# Side-chain requirements for a minibinder against ATP synthase subunit delta

A protein surface that mixes aliphatic side chains with charged ones poses a chemical problem: a binder must shield the nonpolar groups from water without leaving a charge buried and unpaired. The site considered here, on ATP synthase subunit delta from a Flavobacteriales bacterium, is such a surface, formed from helices and their adjoining loops.

Target sequence: MRNTRATLRYAKSLLELAKEQSSLDDCKSDMAAVVAICQESRELTLLLKSPVVKTDKKLLIINEIFSSFSPLALAFINLITKKKREALLLDIAERFLLLYKIDKGIESATLTTAVALDDDTRAQVLDFIKQQGVSQVDLTEQVDESLIGGAILRLGDKQLDASVARQIKDLKQSFNKNLYIKDF

Starting minibinder, 63 residues: MNEMEREYTRLLNKIEKLIDIFKRKAEKYGDPVYERIVKFLEKFLVRVKKEFIAYKAEQKAKQ

The predicted pose of the binder on its target:
């Protein structure tokens, strides 16, 4: 079992320090980069776990790989490495990103559609989410070609089916406008 | 084969794979940071190879 309590404690501490130092957005970008690097480079995690690599060498590797990070994020990664917690780095970064969204009041939304959205449709979806009382949203888009011309929106714990019924309503409205205009 | 020799061999393989990963990132994205990481890892690989050779020589001298 991974050390979930230590992971949460480190992520909370980083969040509070980043807020105190007005570097929250920089740290968020840095933690997103940690997640991306570790997910694409499993070998980095395995290298850091190697018994022949001592802590001073792990620090050299980490400082080189993450050299472009903000001073707070780099200092934090060095701290957890000195405390022998570098194996938790990915977990801590993932937990930090979750805590960041909570702190900013960002709701997670997933939109599944039959075809990829264009920019105009994406804006309409974001406006619809705003109508639900959500001020900020992190929208994840997925394509499921098995959907019959529709969309499924999951917002927090809710699931909204805006599929075929909405498309039929929009077509009816378009036809009614055209017929009304032509009769005049 | 002793366990430490096996661990050195695993470490060398991991470093080589990381070099390949960051070379591909340097080619794909063009950011100079990736080339700098590759050069660092290549130097680190040489250092680890030297340490492995020294380790084997030390073990032989103890026999």
């Amino acid at each position: 079992m991974r050390n979930t309590r230590a992971t949460l404690r480190y992520a909370k501490s980083l969040l509070e320090l980043a807020k105190e130092q007005s570097s929250l957005d920089d740290c968020k970008s840095d933690m997103a980069a940690v997640v991306a690097i570790c997910q694409e480079s499993r070998e980095l995690t395995l290298l850091l776990k190697s018994p022949v690599v001592k802590t001073d060498k792990k620090l050299l590797i980490i400082n080189e790989i993450f050299s472009s990070f903000s001073p707070l994020a780099l200092a934090f990664i060095n701290l957890i490495t000195k405390k022998k917690r570098e194996a938790l780095l990915l977990d801590i970064a993932e937990r930090f990103l979750l805590l960041y969204k909570i702190d900013k009041g960002i709701e997670s939304a997933t939109l599944t559609t039959a075809v990829a959205l264009d920019d105009d449709t994406r804006a309409q979806v974001l406006d619809f989410i705003k109508q639900q009382g959500v001020s900020q949203v992190d929208l994840t888009e997925q394509v499921d070609e098995s959907l019959i011309g529709g969309a499924i929106l999951r917002l927090g714990d809710k699931q909204l089916d805006a599929s075929v019924a909405r498309q039929i309503k929009d077509l009816k409205q378009s036809f009614n406008k055209n017929l009304y205009i032509k009769d005049f | 084969m002793n366990e430490m020799e096996r661990e050195y061999t695993r470490l060398l393989n991991k470093i080589e794979k990381l070099i390949d990963i960051f070379k591909r990132k340097a080619e794909k994205y063009g950011d100079p940071v990736y080339e700098r990481i590759v050069k660092f890892l290549e130097k680190f690989l040489v250092r680890v190879k030297k340490e492995f050779i020294a380790y084997k020589a030390e073990q032989k001298a103890k026999q």

All structures and effects on binding are computed, and none is measured. Each variant makes a single change to the incumbent, the best design up to that point, and is compared with it.

## Helix 1 and the target's E40 to V53 segment

The first variant carries I21->H in binder helix 1. The starting design cannot be placed reliably on the target, so I21 has no assignable partners. With I21->H, the predicted hold of the binder on the target loosens. The histidine variant also lacks a dependable binding geometry, leaving no contacts to explain the decline. The starting design remains the incumbent.

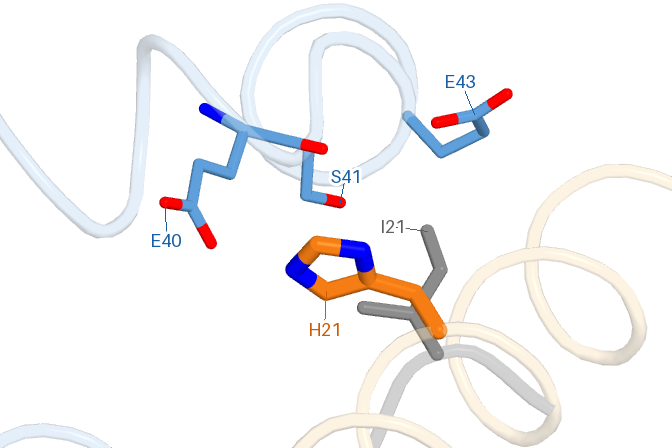
Binder change I21->H, with the old side chain in gray, the new one in orange, and target residues E40, S41 and E43 in blue. Each close-up shows one of several predicted models, with close polar atoms joined by dashes; a bond that most other predictions lack is treated as absent in the text.

K14->D reverses a charge on the same helix, at a lysine whose contacts are likewise undefined. If this change is made, binding to the target is predicted to be far better. The binder now adopts a well-defined position, with D14 lying against target E43 and L46. Simple charge pairing is an unlikely cause, since aspartate and glutamate are both acidic; the benefit may instead come from removing a long side chain where space is limited. K14->D is carried forward.

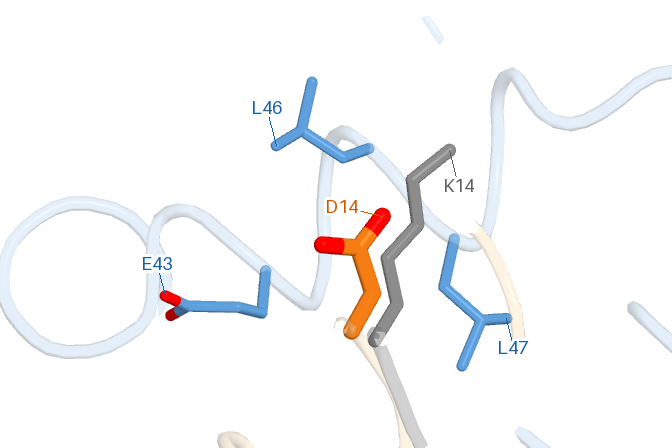
Binder change K14->D, shown with target E43, L46 and L47.

Nearer the N terminus, E7->Y replaces a binder glutamate that rests against target P51. Provided E7->Y is present, the binder's hold is expected to loosen greatly. The complex no longer has a reliable arrangement. Aromatic rings often stack well on proline, but this one may be too bulky for the position, or the lost negative charge may matter. E7 is retained.

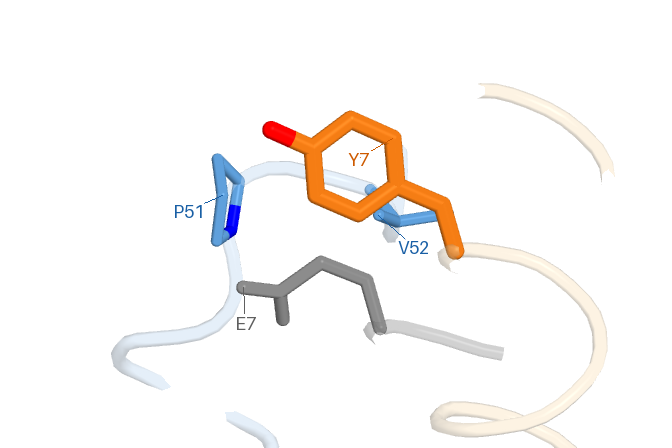
Binder change E7->Y beside target loop residues P51 and V52.

## Helix 2 and the target's V53 to I61 segment

F44->M exchanges a ring for a flexible thioether chain in binder helix 2, where F44 contacts target V53 and I61. In the F44->M variant, the modelled hold on the target is much weaker. The binder's placement becomes uncertain. Because methionine is also nonpolar, the result suggests that spanning these two target residues takes the broad, rigid shape of the ring as well as its hydrophobicity. The incumbent keeps F44.

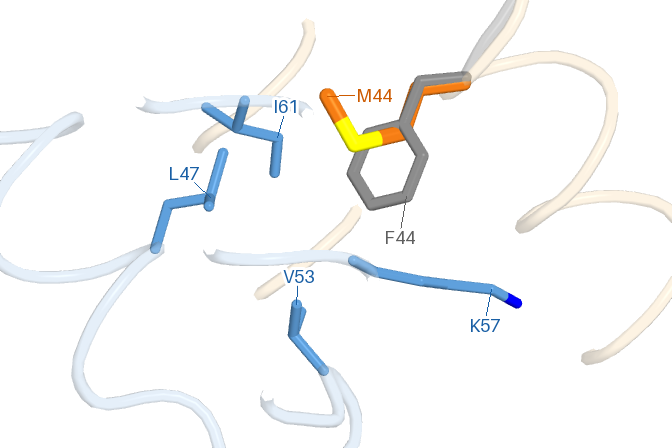
Binder change F44->M, overlaid on the earlier design's pose, with target L47, V53, K57 and I61.

Further along helix 2, E51->D shortens an acidic side chain that has no persistent contact with the target. Against the target, the E51->D variant is predicted to perform on par with the incumbent. D51 makes no lasting contact either, and with the charge preserved, the missing methylene appears to matter little. The change is not adopted.

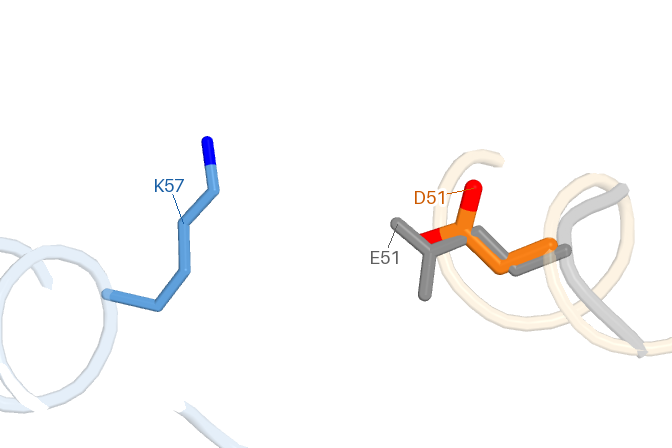
Binder change E51->D, shown with target K57.

## Helix 1 along the target's helices and P51 loop

D14->T puts a neutral, branched residue in place of the binder aspartate that meets target E43 and L46. With D14->T, the computed hold on the target tightens. T14 keeps both partners and also reaches target L47. Its methyl group probably suits the leucines, and removing the carboxylate may relieve repulsion from E43. The T14 design becomes the incumbent.

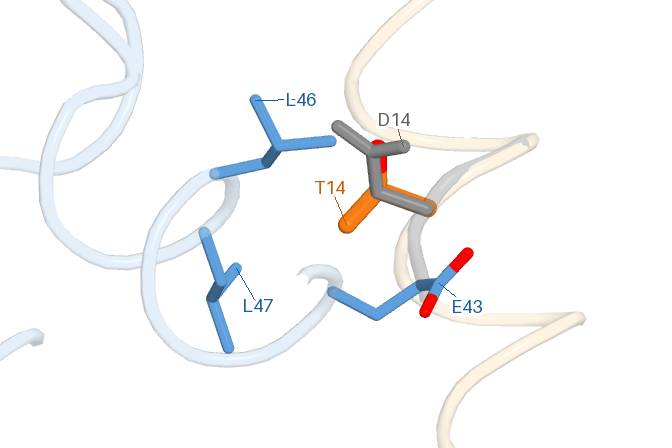
Binder change D14->T among target E43, L46 and L47.

One helical turn away, L18->R introduces a positive charge where binder L18 sits against target E43 and L44. If L18->R is made, binding is expected to be far poorer. No trustworthy model of the complex results. Although arginine could in principle pair with E43, the likely cost is the loss of nonpolar packing on L44 and the partial burial of a large charged group. L18 stays.

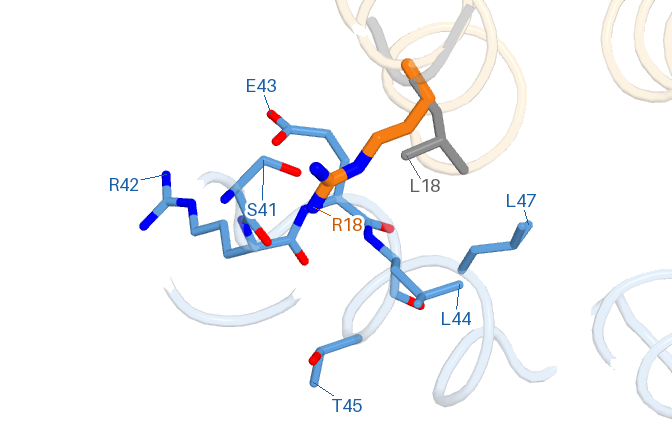
Binder change L18->R, overlaid on the earlier design's pose, with target residues including E43, L44 and L47.

E7->H places an imidazole ring at the binder position where glutamate touches target P51. Provided this change is present, the predicted hold loosens sharply. H7 still touches P51, so the contacts do not account for the loss. Histidine and tyrosine both add a ring and remove a negative charge, and either feature could be responsible. The incumbent is unchanged.

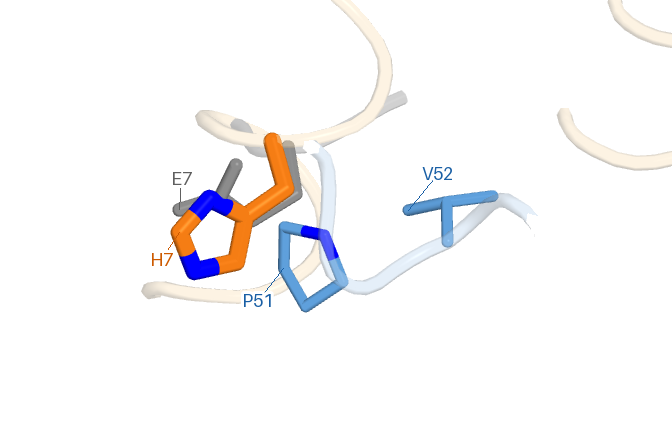
Binder change E7->H, shown with target P51 and V52.

Toward the other end of helix 1, F22->L reduces the size of a binder residue that leans on target I65. In the F22->L variant, the binder's computed hold is far weaker. Its position on the target is no longer well determined. Leucine may fall short of I65, or may give less support to the packing between the binder's own helices. F22 is kept.

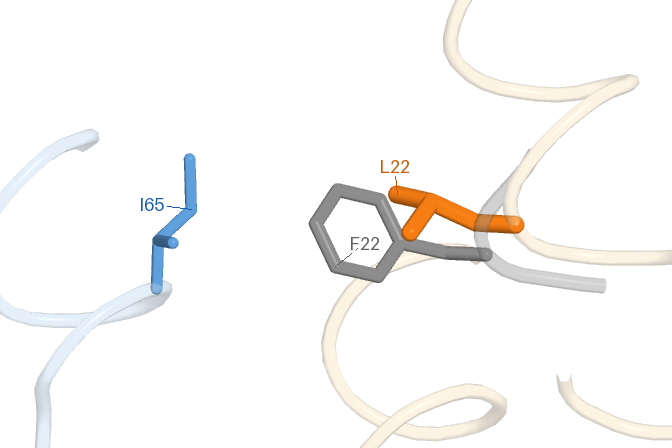
Binder change F22->L next to target I65.

## Around the target's charged residues K57, E40 and E43

E51->K reverses the charge of the helix 2 glutamate, which has no stable partner on the target. Against the target, the E51->K variant is predicted to perform far worse than the incumbent. K51 has no stable partner either, so direct contacts offer no explanation. Longer-range electrostatics is a plausible one: target K57 lies in the vicinity and would favor either glutamate or aspartate over another lysine. E51 remains in place.

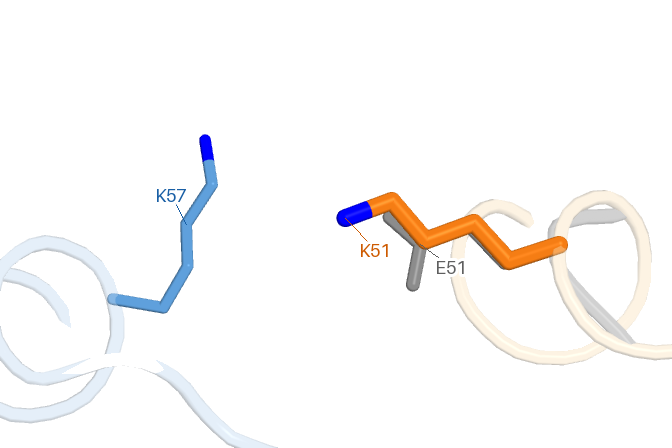
Binder change E51->K, shown with target K57.

I21->Y installs a phenol ring on helix 1, where I21 of the incumbent contacts target S41. With I21->Y, the modelled hold of the binder tightens markedly. Y21 lies against both S41 and E40 of the target and forms a hydrogen bond to E40. Tyrosine probably has the reach to cover this polar edge while offering its hydroxyl to the glutamate. Histidine is shorter, although it was tried in a design that still carried K14, so the comparison is indirect. I21->Y is carried forward alongside T14.

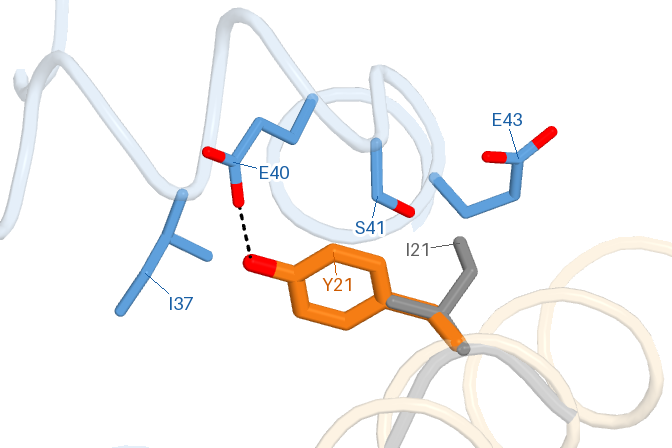
Binder change I21->Y with target I37, E40, S41 and E43.

T14->I keeps the branching but removes the hydroxyl of a binder residue that contacts target E43, L46 and L47. If T14->I is made, predicted binding is comparable. I14 meets the same target residues, which suggests that a compact, branched shape is sufficient and that the hydroxyl is dispensable. The incumbent retains T14.

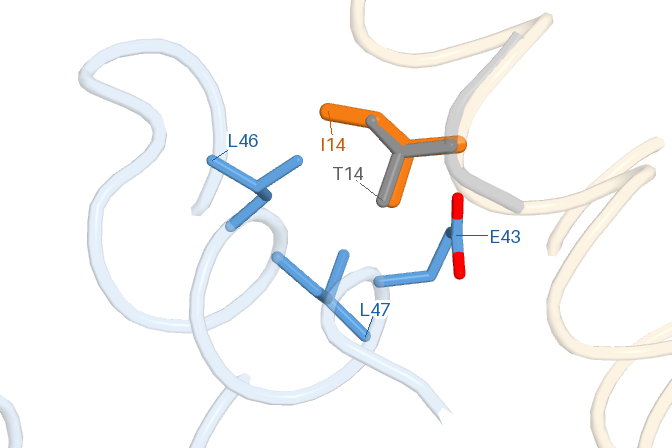
Binder change T14->I among target E43, L46 and L47.

## Helix 2 at the target's E64 and I65

I37->Y enlarges a helix 2 residue that nestles against target E64 and I65. Provided I37->Y is present, the binder's hold is expected to loosen substantially. The variant cannot be positioned on the target with confidence. A space that fits isoleucine is probably too tight for a phenol ring, whose hydroxyl may also lack a suitable partner there. I37 is retained.

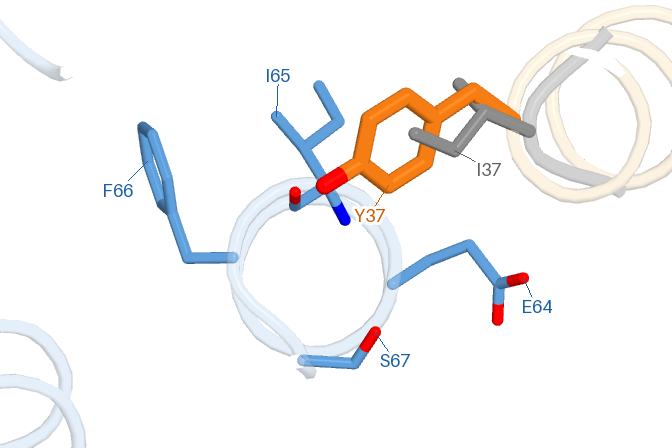
Binder change I37->Y, overlaid on the earlier design's pose, with target E64, I65, F66 and S67.

## Helix 1 at the target's S50 to V53 loop

L11->G removes the binder side chain that covers target V52 and V53. In the L11->G variant, the predicted hold on the target is much weaker. G11 only grazes target S50. Elsewhere, binder I15 gains contact with target L47, while binder R36 ceases to pack against target E64, suggesting a shift across the interface. Uncovering the valines is the likely cost, and glycine may also destabilize the helix. L11 is kept.

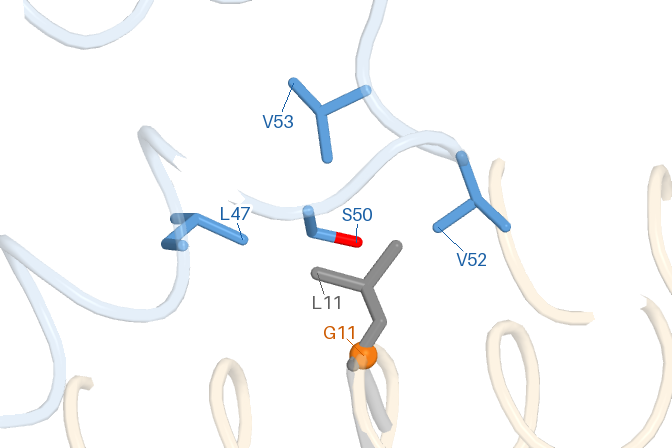
Binder change L11->G with target L47, S50, V52 and V53.

E7->K reverses the charge of the binder glutamate that lies on target P51. Against the target, the E7->K variant is computed to perform worse than the incumbent. K7 maintains the contact with P51, but the packing of binder R36 against target E64 is lost. Since tyrosine, histidine and lysine all fall short of glutamate, its negative charge may be useful. The milder loss with lysine hints that a flexible chain also fits better than a ring, though only the lysine variant carries Y21. The incumbent keeps E7.

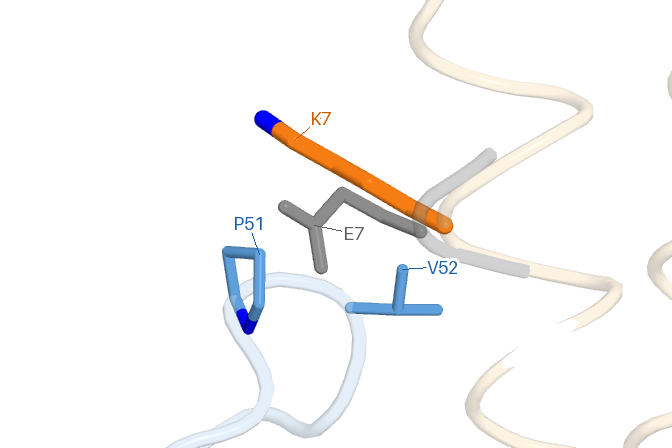
Binder change E7->K beside target P51 and V52.

## The interface as a whole

The best design overall differs from the start by K14->T, reached by way of aspartate, and by I21->Y. It is predicted to bind far better than the starting design, and its interface is modelled with confidence.

Final sequence: MNEMEREYTRLLNTIEKLIDYFKRKAEKYGDPVYERIVKFLEKFLVRVKKEFIAYKAEQKAKQ

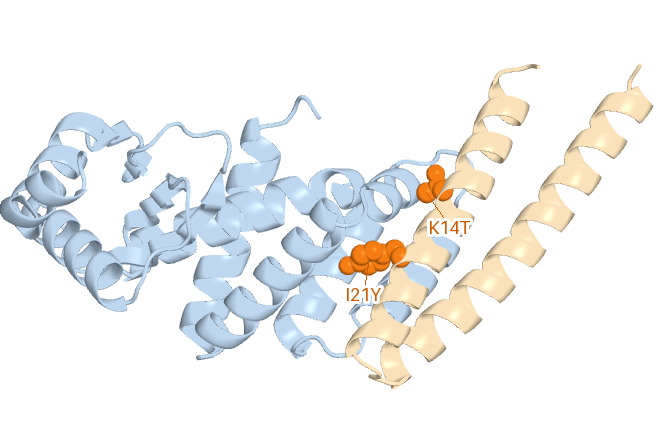
The final complex, with the target in pale blue, the binder in pale orange, and the side chains that differ from the start, T14 and Y21, as orange spheres.

The predictions favor a binder that presents a closely fitted nonpolar face on two helices. On helix 1, L11 covers target V52 and V53, L18 meets target E43 and L44, and F22 reaches target I65. On helix 2, I37 lies against target E64 and I65, and F44 spans target V53 and I61. Among the residues compared, aliphatic side chains are preferred at binder positions 11, 18 and 37, and phenylalanine at 22 and 44. Binder Y8, on target V52, and binder F40, on target L60, I61 and E64, extend this face, although no variant tests them.

Around that face, the predictions favor a compact, uncharged, branched residue at binder position 14, either threonine or isoleucine, and a tyrosine at 21 that can hydrogen bond to target E40. They also favor glutamate at binder position 7 and either acidic residue at 51, even without a lasting contact there. Modelled salt bridges join binder K25 to target E40 and binder R36 to target E64, but their individual contributions are untested.

The changes to avoid in the binder, according to the same predictions, are those that trim the nonpolar side chains at 11, 22 or 44, put arginine at 18, or crowd position 37 with tyrosine. Lysine at 7, 14 or 51 and a ring at 7 are also disfavored, as is histidine at 21 in the one setting examined.